# A minibinder against a Parapedobacter sigma-70 factor

The target, DNA-directed RNA polymerase sigma-70 factor from Parapedobacter (possibly one domain of it): MEPLNTKQNLTEKQLLERLGVQDARAFDVLYDRFRPKVYTYALRISRSIEVAEDMVHEVFLRLWQSKEPEKIESVEAYLRVITRNLTLKWLRRTILERTISAAIKDDRTATDLSTEQWINLRDTQEVIDRAIALLPPQRRLIFQLCKNEGLKYKEVAERTNLSQLTVKTHMQLALRFLRDYMAKYHDLVVLLLVILLQQM

The starting design, a 77-residue minibinder with four helices: LKALLMYFSILSPDQALKHLESLYEAFKEIKPKALKDFMDDFKEIWEDLKNDDELSEEEKSVIIQNSALRFVDIVNA

The two are predicted to dock like this:
């Protein structure tokens, strides 16, 4: 009688090879071993128990459906990348939906805004817009495509006929400039944000 | 809301912390326990983002924007 449970002693590579032939028992071992790490990482990104639980489900479905799981060099790294990508996609969607819903509400009540509310909203946008306007024209376009239209670097590169590396560099330089610019106006921006939040 | 989230999308983690600390001081009396718990949680996020070398700047920005949205939701609840 062997002193150790051979199923529990299977190597990660052996488990992945069995997953490649759709061995549900190997999948269960991988699930039990890595679920806590996937959950914790999804929770740290999303700060939502419900989203983290949903991400666990989606991540392991992706592992089960992978076409060549035996080629995975590290299950932990593979699952971490999937968890990050799915959780961030969910956050981007939530942010976009909240922004769209707020914009629709503002359009329907735009004529009802008090003069003070309109002025304070305009002033906050002016600080941001002034800083963006100081960017060189091509860098400003790239920044606006990424931030206002939500395009990924690959999509921006295709539209601007530039390499992805060049797009990334423009974004890094744009963010450095904008962050330095905003640091000079920290107290003003905080005041404007306080006023804006009080009016929401 | 769009202007606030756009602004936070530009900030570094250090700048986001400084801004949220200032906003916390302005609003802490509205929901003192909830906002204190949020700030403690955000300091953990800030530590993670400073030490993380796997996330891109864009990905860090999304996490910061979500934190700002969470702050707004607490203040407006």

The site was mostly helical. A hydrophobic surface, including target Phe143, Met182, Leu193 and Leu197, met binder helices 1 and 2, with target His186 alongside. An arginine-rich surface, including target Arg44, Arg47, Arg92 and Arg98, met acidic residues of binder helices 3 and 4, and helix 4 also rested against target Leu88 and Leu91.

All structures were computed, and each outcome came from comparing predicted interfaces, with nothing measured. Each step was made on the running best, initially the starting design, and judged against it.

## Around target His186 and Arg179

In step 1, the sequence containing phenylalanine in place of binder Lys18 was predicted to bind more loosely. The ring lay against target His186 as the lysine had, but neighbouring binder His19 lost its hydrogen bond to that histidine. Binder Met6 also left target Lys147, while binder Ile10 gained target Leu175. The bulky ring may have disturbed the polar pairing next door.

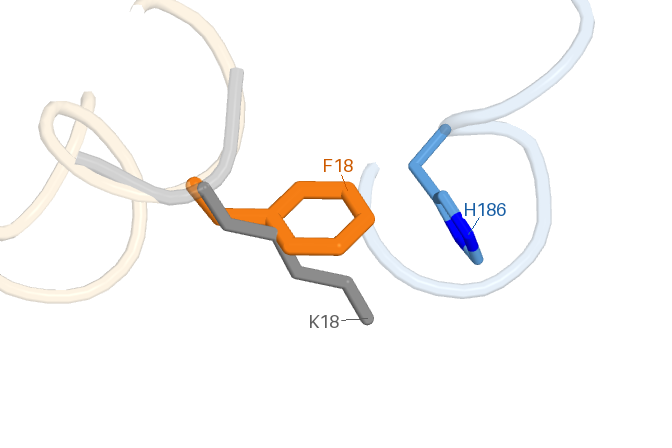
Phenylalanine (orange) in place of binder Lys18 (gray), with target His186 (blue). Here and below, any dashes link polar atoms that lie close in one sampled model; only those that persist from model to model count as bonds in the text.

Step 2 put tryptophan in place of binder Leu11. Basically, this pushed predicted binding far downward. The leucine, in the loop after helix 1, had only grazed target Arg179, and the variant could not be placed reliably on the target. The loop may have lacked room for so large a ring, though the contacts could not establish that.

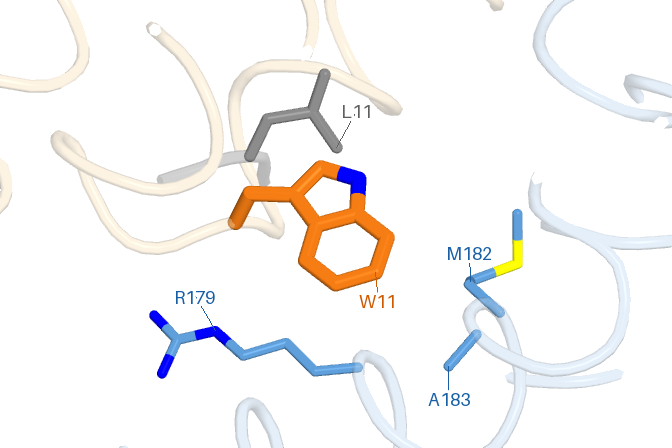
Tryptophan in place of binder Leu11, with target Arg179, Met182 and Ala183.

For step 3, consider glutamine in place of binder Lys18, which left predicted binding about the same. Glutamine only brushed target His186; binder Glu57 gained target Leu175, and binder Tyr7 lost target Leu193. Neither the lysine's charge nor its closer packing seemed essential, suggesting that the trouble in step 1 came from the ring. The starting design remained the running best.

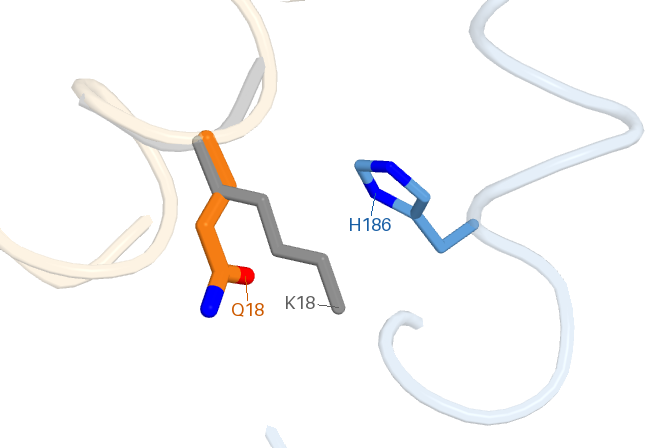
Glutamine in place of binder Lys18, with target His186.

## Across the hydrophobic and charged surfaces

Step 4 gave the binder tryptophan in place of Met6, tyrosine in place of Leu11, leucine in place of Lys18 and alanine in place of Arg70. These mutations severely compromised predicted affinity. Binder Met6 had touched target Phe143 and Lys147, and binder Arg70 had lain against target Arg47, but no dependable arrangement emerged for the variant. An aromatic residue at position 11 echoed step 2, although no single mutation could be blamed.

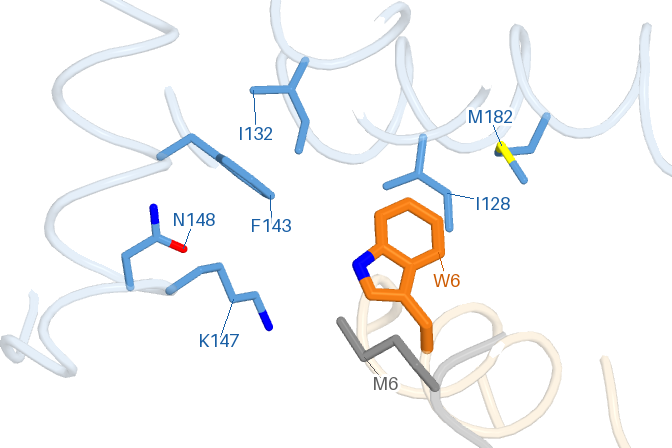
Tryptophan in place of binder Met6, with target Ile128, Ile132, Phe143 and Lys147.

In step 5, the binder sequence containing proline in place of Leu1, tyrosine in place of Phe27, isoleucine in place of Glu44 and glutamine in place of Leu69 was predicted to bind far more loosely. Binder Leu1 and Leu69 had both leaned on target Arg98, and binder Phe27 had covered target Val194, Leu197 and Gln198. Altering several hydrophobic contacts together may have been costly, but the variant's placement was too uncertain to show what became of them.

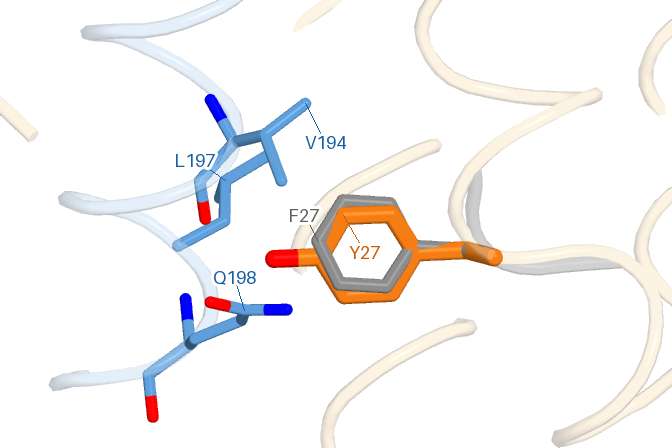
Tyrosine in place of binder Phe27, overlaid on the earlier design's pose, with target Val194, Leu197 and Gln198.

Step 6 gave the binder glutamine in place of Leu5, valine in place of Leu55, aspartate in place of Ser61 and tyrosine in place of Arg70. Basically, the set drove modelled binding sharply downward. Binder Asp61 formed a salt bridge with target Lys147, and binder Tyr70 traded target Arg47 for Leu43 and Arg44, hydrogen bonding to the latter. However, the binder shifted, loosening at target Arg84 and losing its N-terminal contacts with target Arg98, Thr99 and Ala102. The gains apparently did not repay these losses, and the running best stood.

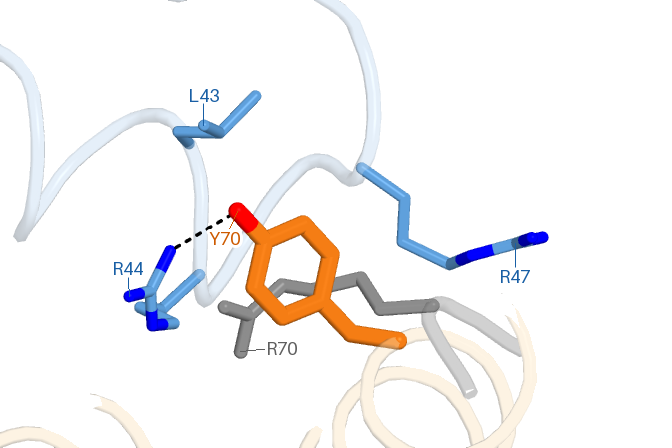
Tyrosine in place of binder Arg70, with target Leu43, Arg44 and Arg47.

## Along binder helix 4

For step 7, consider histidine in place of binder Asn66, which improved predicted binding. Asparagine had rested on target Leu91 alone, whereas histidine also reached target Trp90 and Thr94. The flat, larger ring probably filled this patch more fully while staying polar. His66 was carried forward in the new running best.

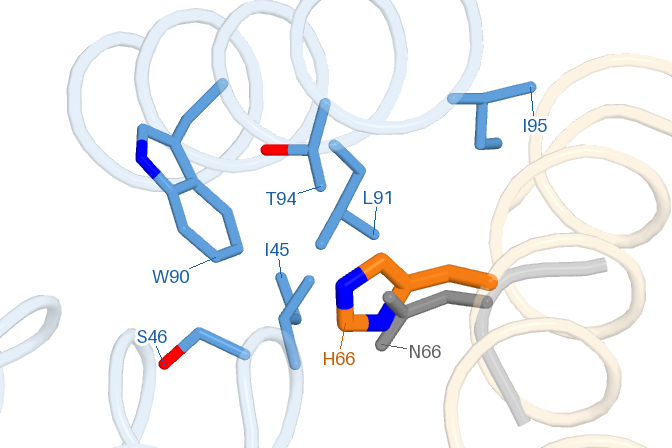
Histidine in place of binder Asn66, with target Trp90, Leu91 and Thr94.

Step 8 gave the binder aspartate in place of Ser22, tyrosine in place of His66, lysine in place of Arg70 and isoleucine in place of Val72. These mutations compromised computed affinity and were dropped. Binder Tyr66 kept the histidine's partners and hydrogen bonded to the backbone of target Ser46, binder Asp22 bonded to target His186, and binder Ile72 stayed on target Leu197. Binder Lys70, however, scarcely reached target Arg47. That loss may have mattered, but it was not isolated here.

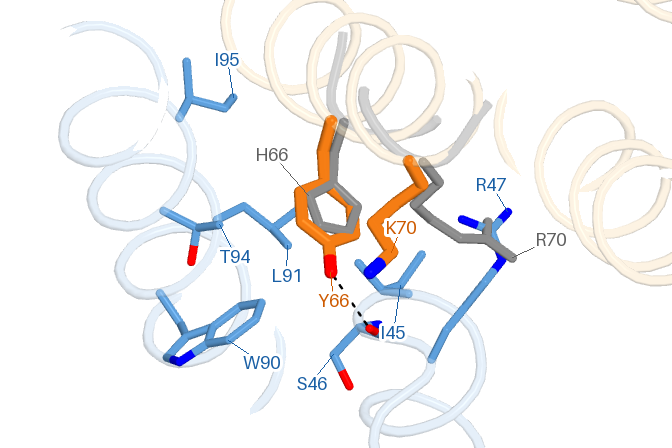
Tyrosine in place of binder His66 and lysine in place of binder Arg70, with target Ser46, Arg47, Trp90 and Leu91.

In step 9, the sequence containing histidine in place of binder Asn76 was predicted to bind about as tightly as the running best. Asparagine had skimmed target Leu197 and Met200; histidine settled against both and hydrogen bonded to the leucine's backbone. The added contacts brought no evident benefit, and the mutation was set aside.

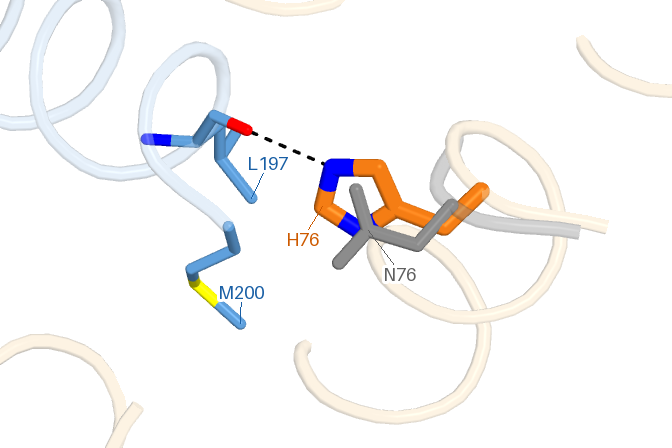
Histidine in place of binder Asn76, with target Leu197 and Met200.

## Binder helices 1 and 2

Step 10 put phenylalanine in place of binder Leu20. Basically, this moved expected binding downward. Neither side chain made lasting contact with the target, but binder Leu23 lost its hold on target Leu193. The effect was probably indirect, perhaps through altered packing of helix 2 within the binder.

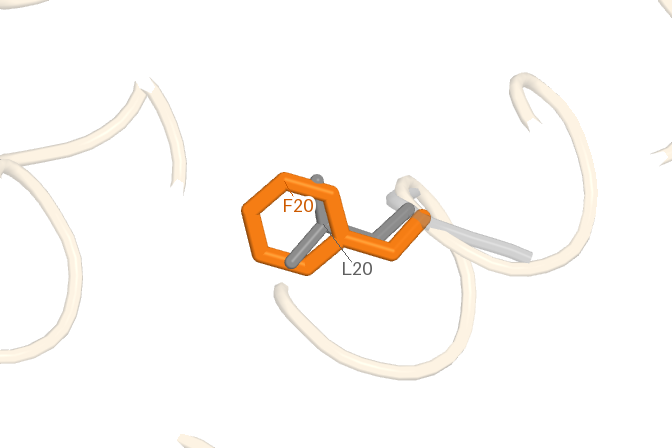
Phenylalanine in place of binder Leu20, with no target residue near enough to draw.

For step 11, consider serine in place of binder Ala3, which left modelled binding essentially alone. Alanine had lightly touched target Gln125 and Ile128, and serine added only glancing contact with target Thr124 and Leu196. Either small side chain seemed acceptable, and alanine stayed.

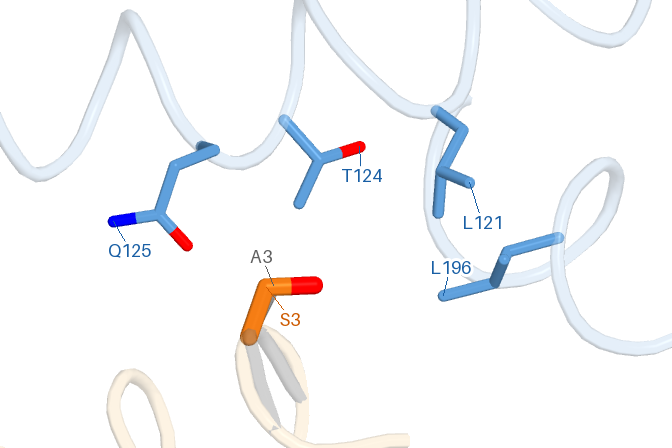
Serine in place of binder Ala3, with target Leu121, Thr124, Gln125 and Leu196.

In step 12, the mutation putting phenylalanine in place of binder Met6 left predicted affinity about level. In the running best, the methionine lay against target Lys147. The ring added target Phe143, but binder Ile10 lost target Leu178, possibly an even trade. The running best did not change.

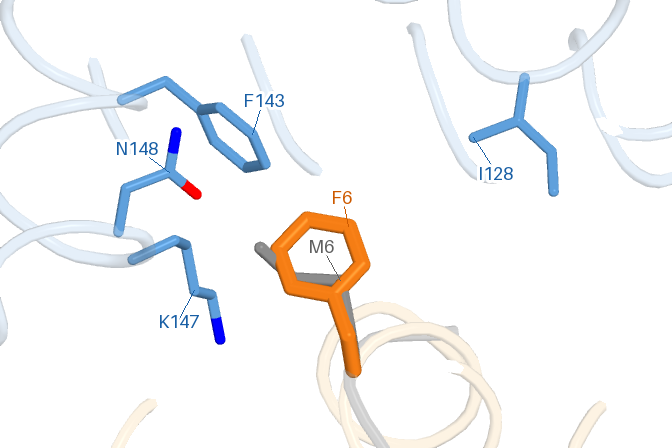
Phenylalanine in place of binder Met6, with target Ile128, Phe143, Lys147 and Asn148.

In step 13, the binder sequence containing phenylalanine in place of Met6, leucine in place of Tyr7, tyrosine in place of His19 and histidine in place of Asn76 was predicted to bind more tightly. Binder Leu7 kept target Met182 but released target Ile128, Val189 and Leu193. Binder Phe6 now sat against target Ile128, Ile132 and Phe143. Binder Tyr19 added target Val189 and exchanged the hydrogen bond to target His186 for one to the backbone of target Met182. Binder His76 repeated its step 9 contacts.

The smaller leucine may have made room for the two new rings, which took over surfaces that binder Tyr7 had covered. Binder Phe6 and His76 had each been neutral alone, and the other two were never isolated, so credit belonged to the combination. All four entered the running best.

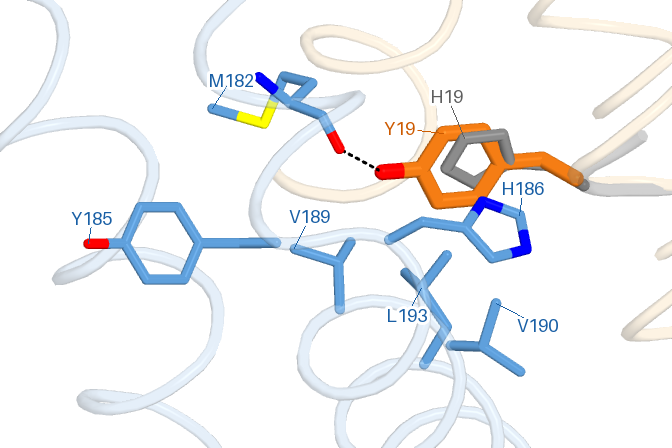
Tyrosine in place of binder His19, with target Met182, His186, Val189 and Val190.

## Around target Arg47 and Leu88

Step 14 put serine in place of binder Arg70. Basically, this pushed predicted binding downward. The arginine had lain against target Arg47 despite their shared charge, while serine made no consistent target contact. Arginines can stack, and that packing may have been worth more than relief from repulsion. The other replacements here, all within groups, had also accompanied poorer predictions.

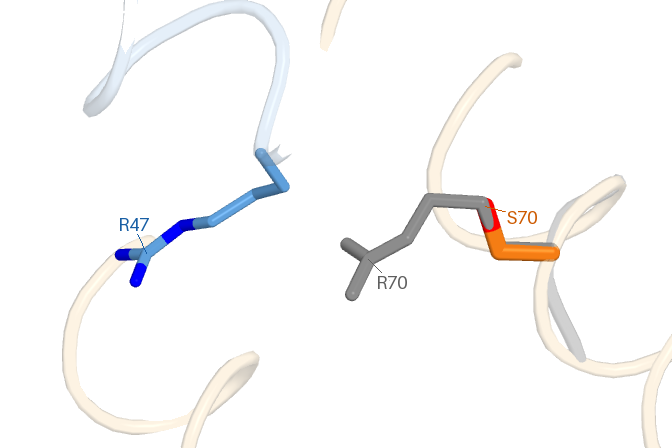
Serine in place of binder Arg70, with target Arg47.

For step 15, consider lysine in place of binder Glu59, which worsened predicted binding. Glutamate had rested on target Leu88, but lysine found no stable partner. Binder Asp41 and Glu44 also lost their salt bridges to target Arg47, and binder Leu1 left target Ala102. Reversing a charge beside so many target arginines plausibly unsettled the wider interface.

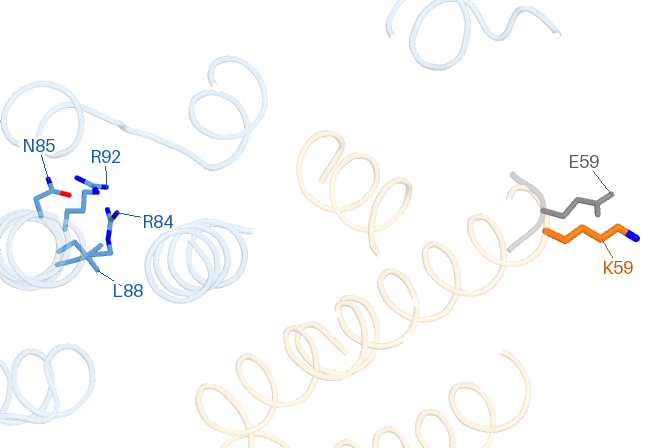
Lysine in place of binder Glu59, with target Arg84, Asn85, Leu88 and Arg92.

## The whole interface

The overall best was the design from step 13: LKALLFLFSILSPDQALKYLESLYEAFKEIKPKALKDFMDDFKEIWEDLKNDDELSEEEKSVIIQHSALRFVDIVHA

It carried Phe6, Leu7, Tyr19, His66 and His76, and its confidently predicted interface ranked far above the starting design's.

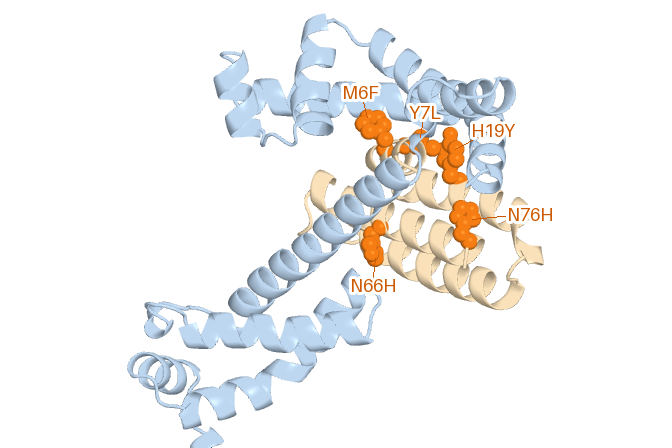
The final complex, with the target pale blue, the binder pale orange and side chains that differ from the start as orange spheres.

On the target's hydrophobic surface, the predictions favored aromatic rings at binder positions 6 and 19 together with leucine at 7, in a set that included histidine at 76. Hydrophobic binder Leu4, Ile10, Leu23 and Phe27 supported this side, though none was varied alone. On the charged surface, they favored histidine at binder position 66 against target Trp90, Leu91 and Thr94, arginine at 70 and glutamate at 59. Acidic binder residues at 41, 44, 48, 54, 57, 58 and 73 paired with target arginines.

The predictions tolerated serine at binder position 3 and glutamine at 18. They argued against bulky aromatics at 11, 18 and 20, a short side chain at 70 and a positive charge at 59.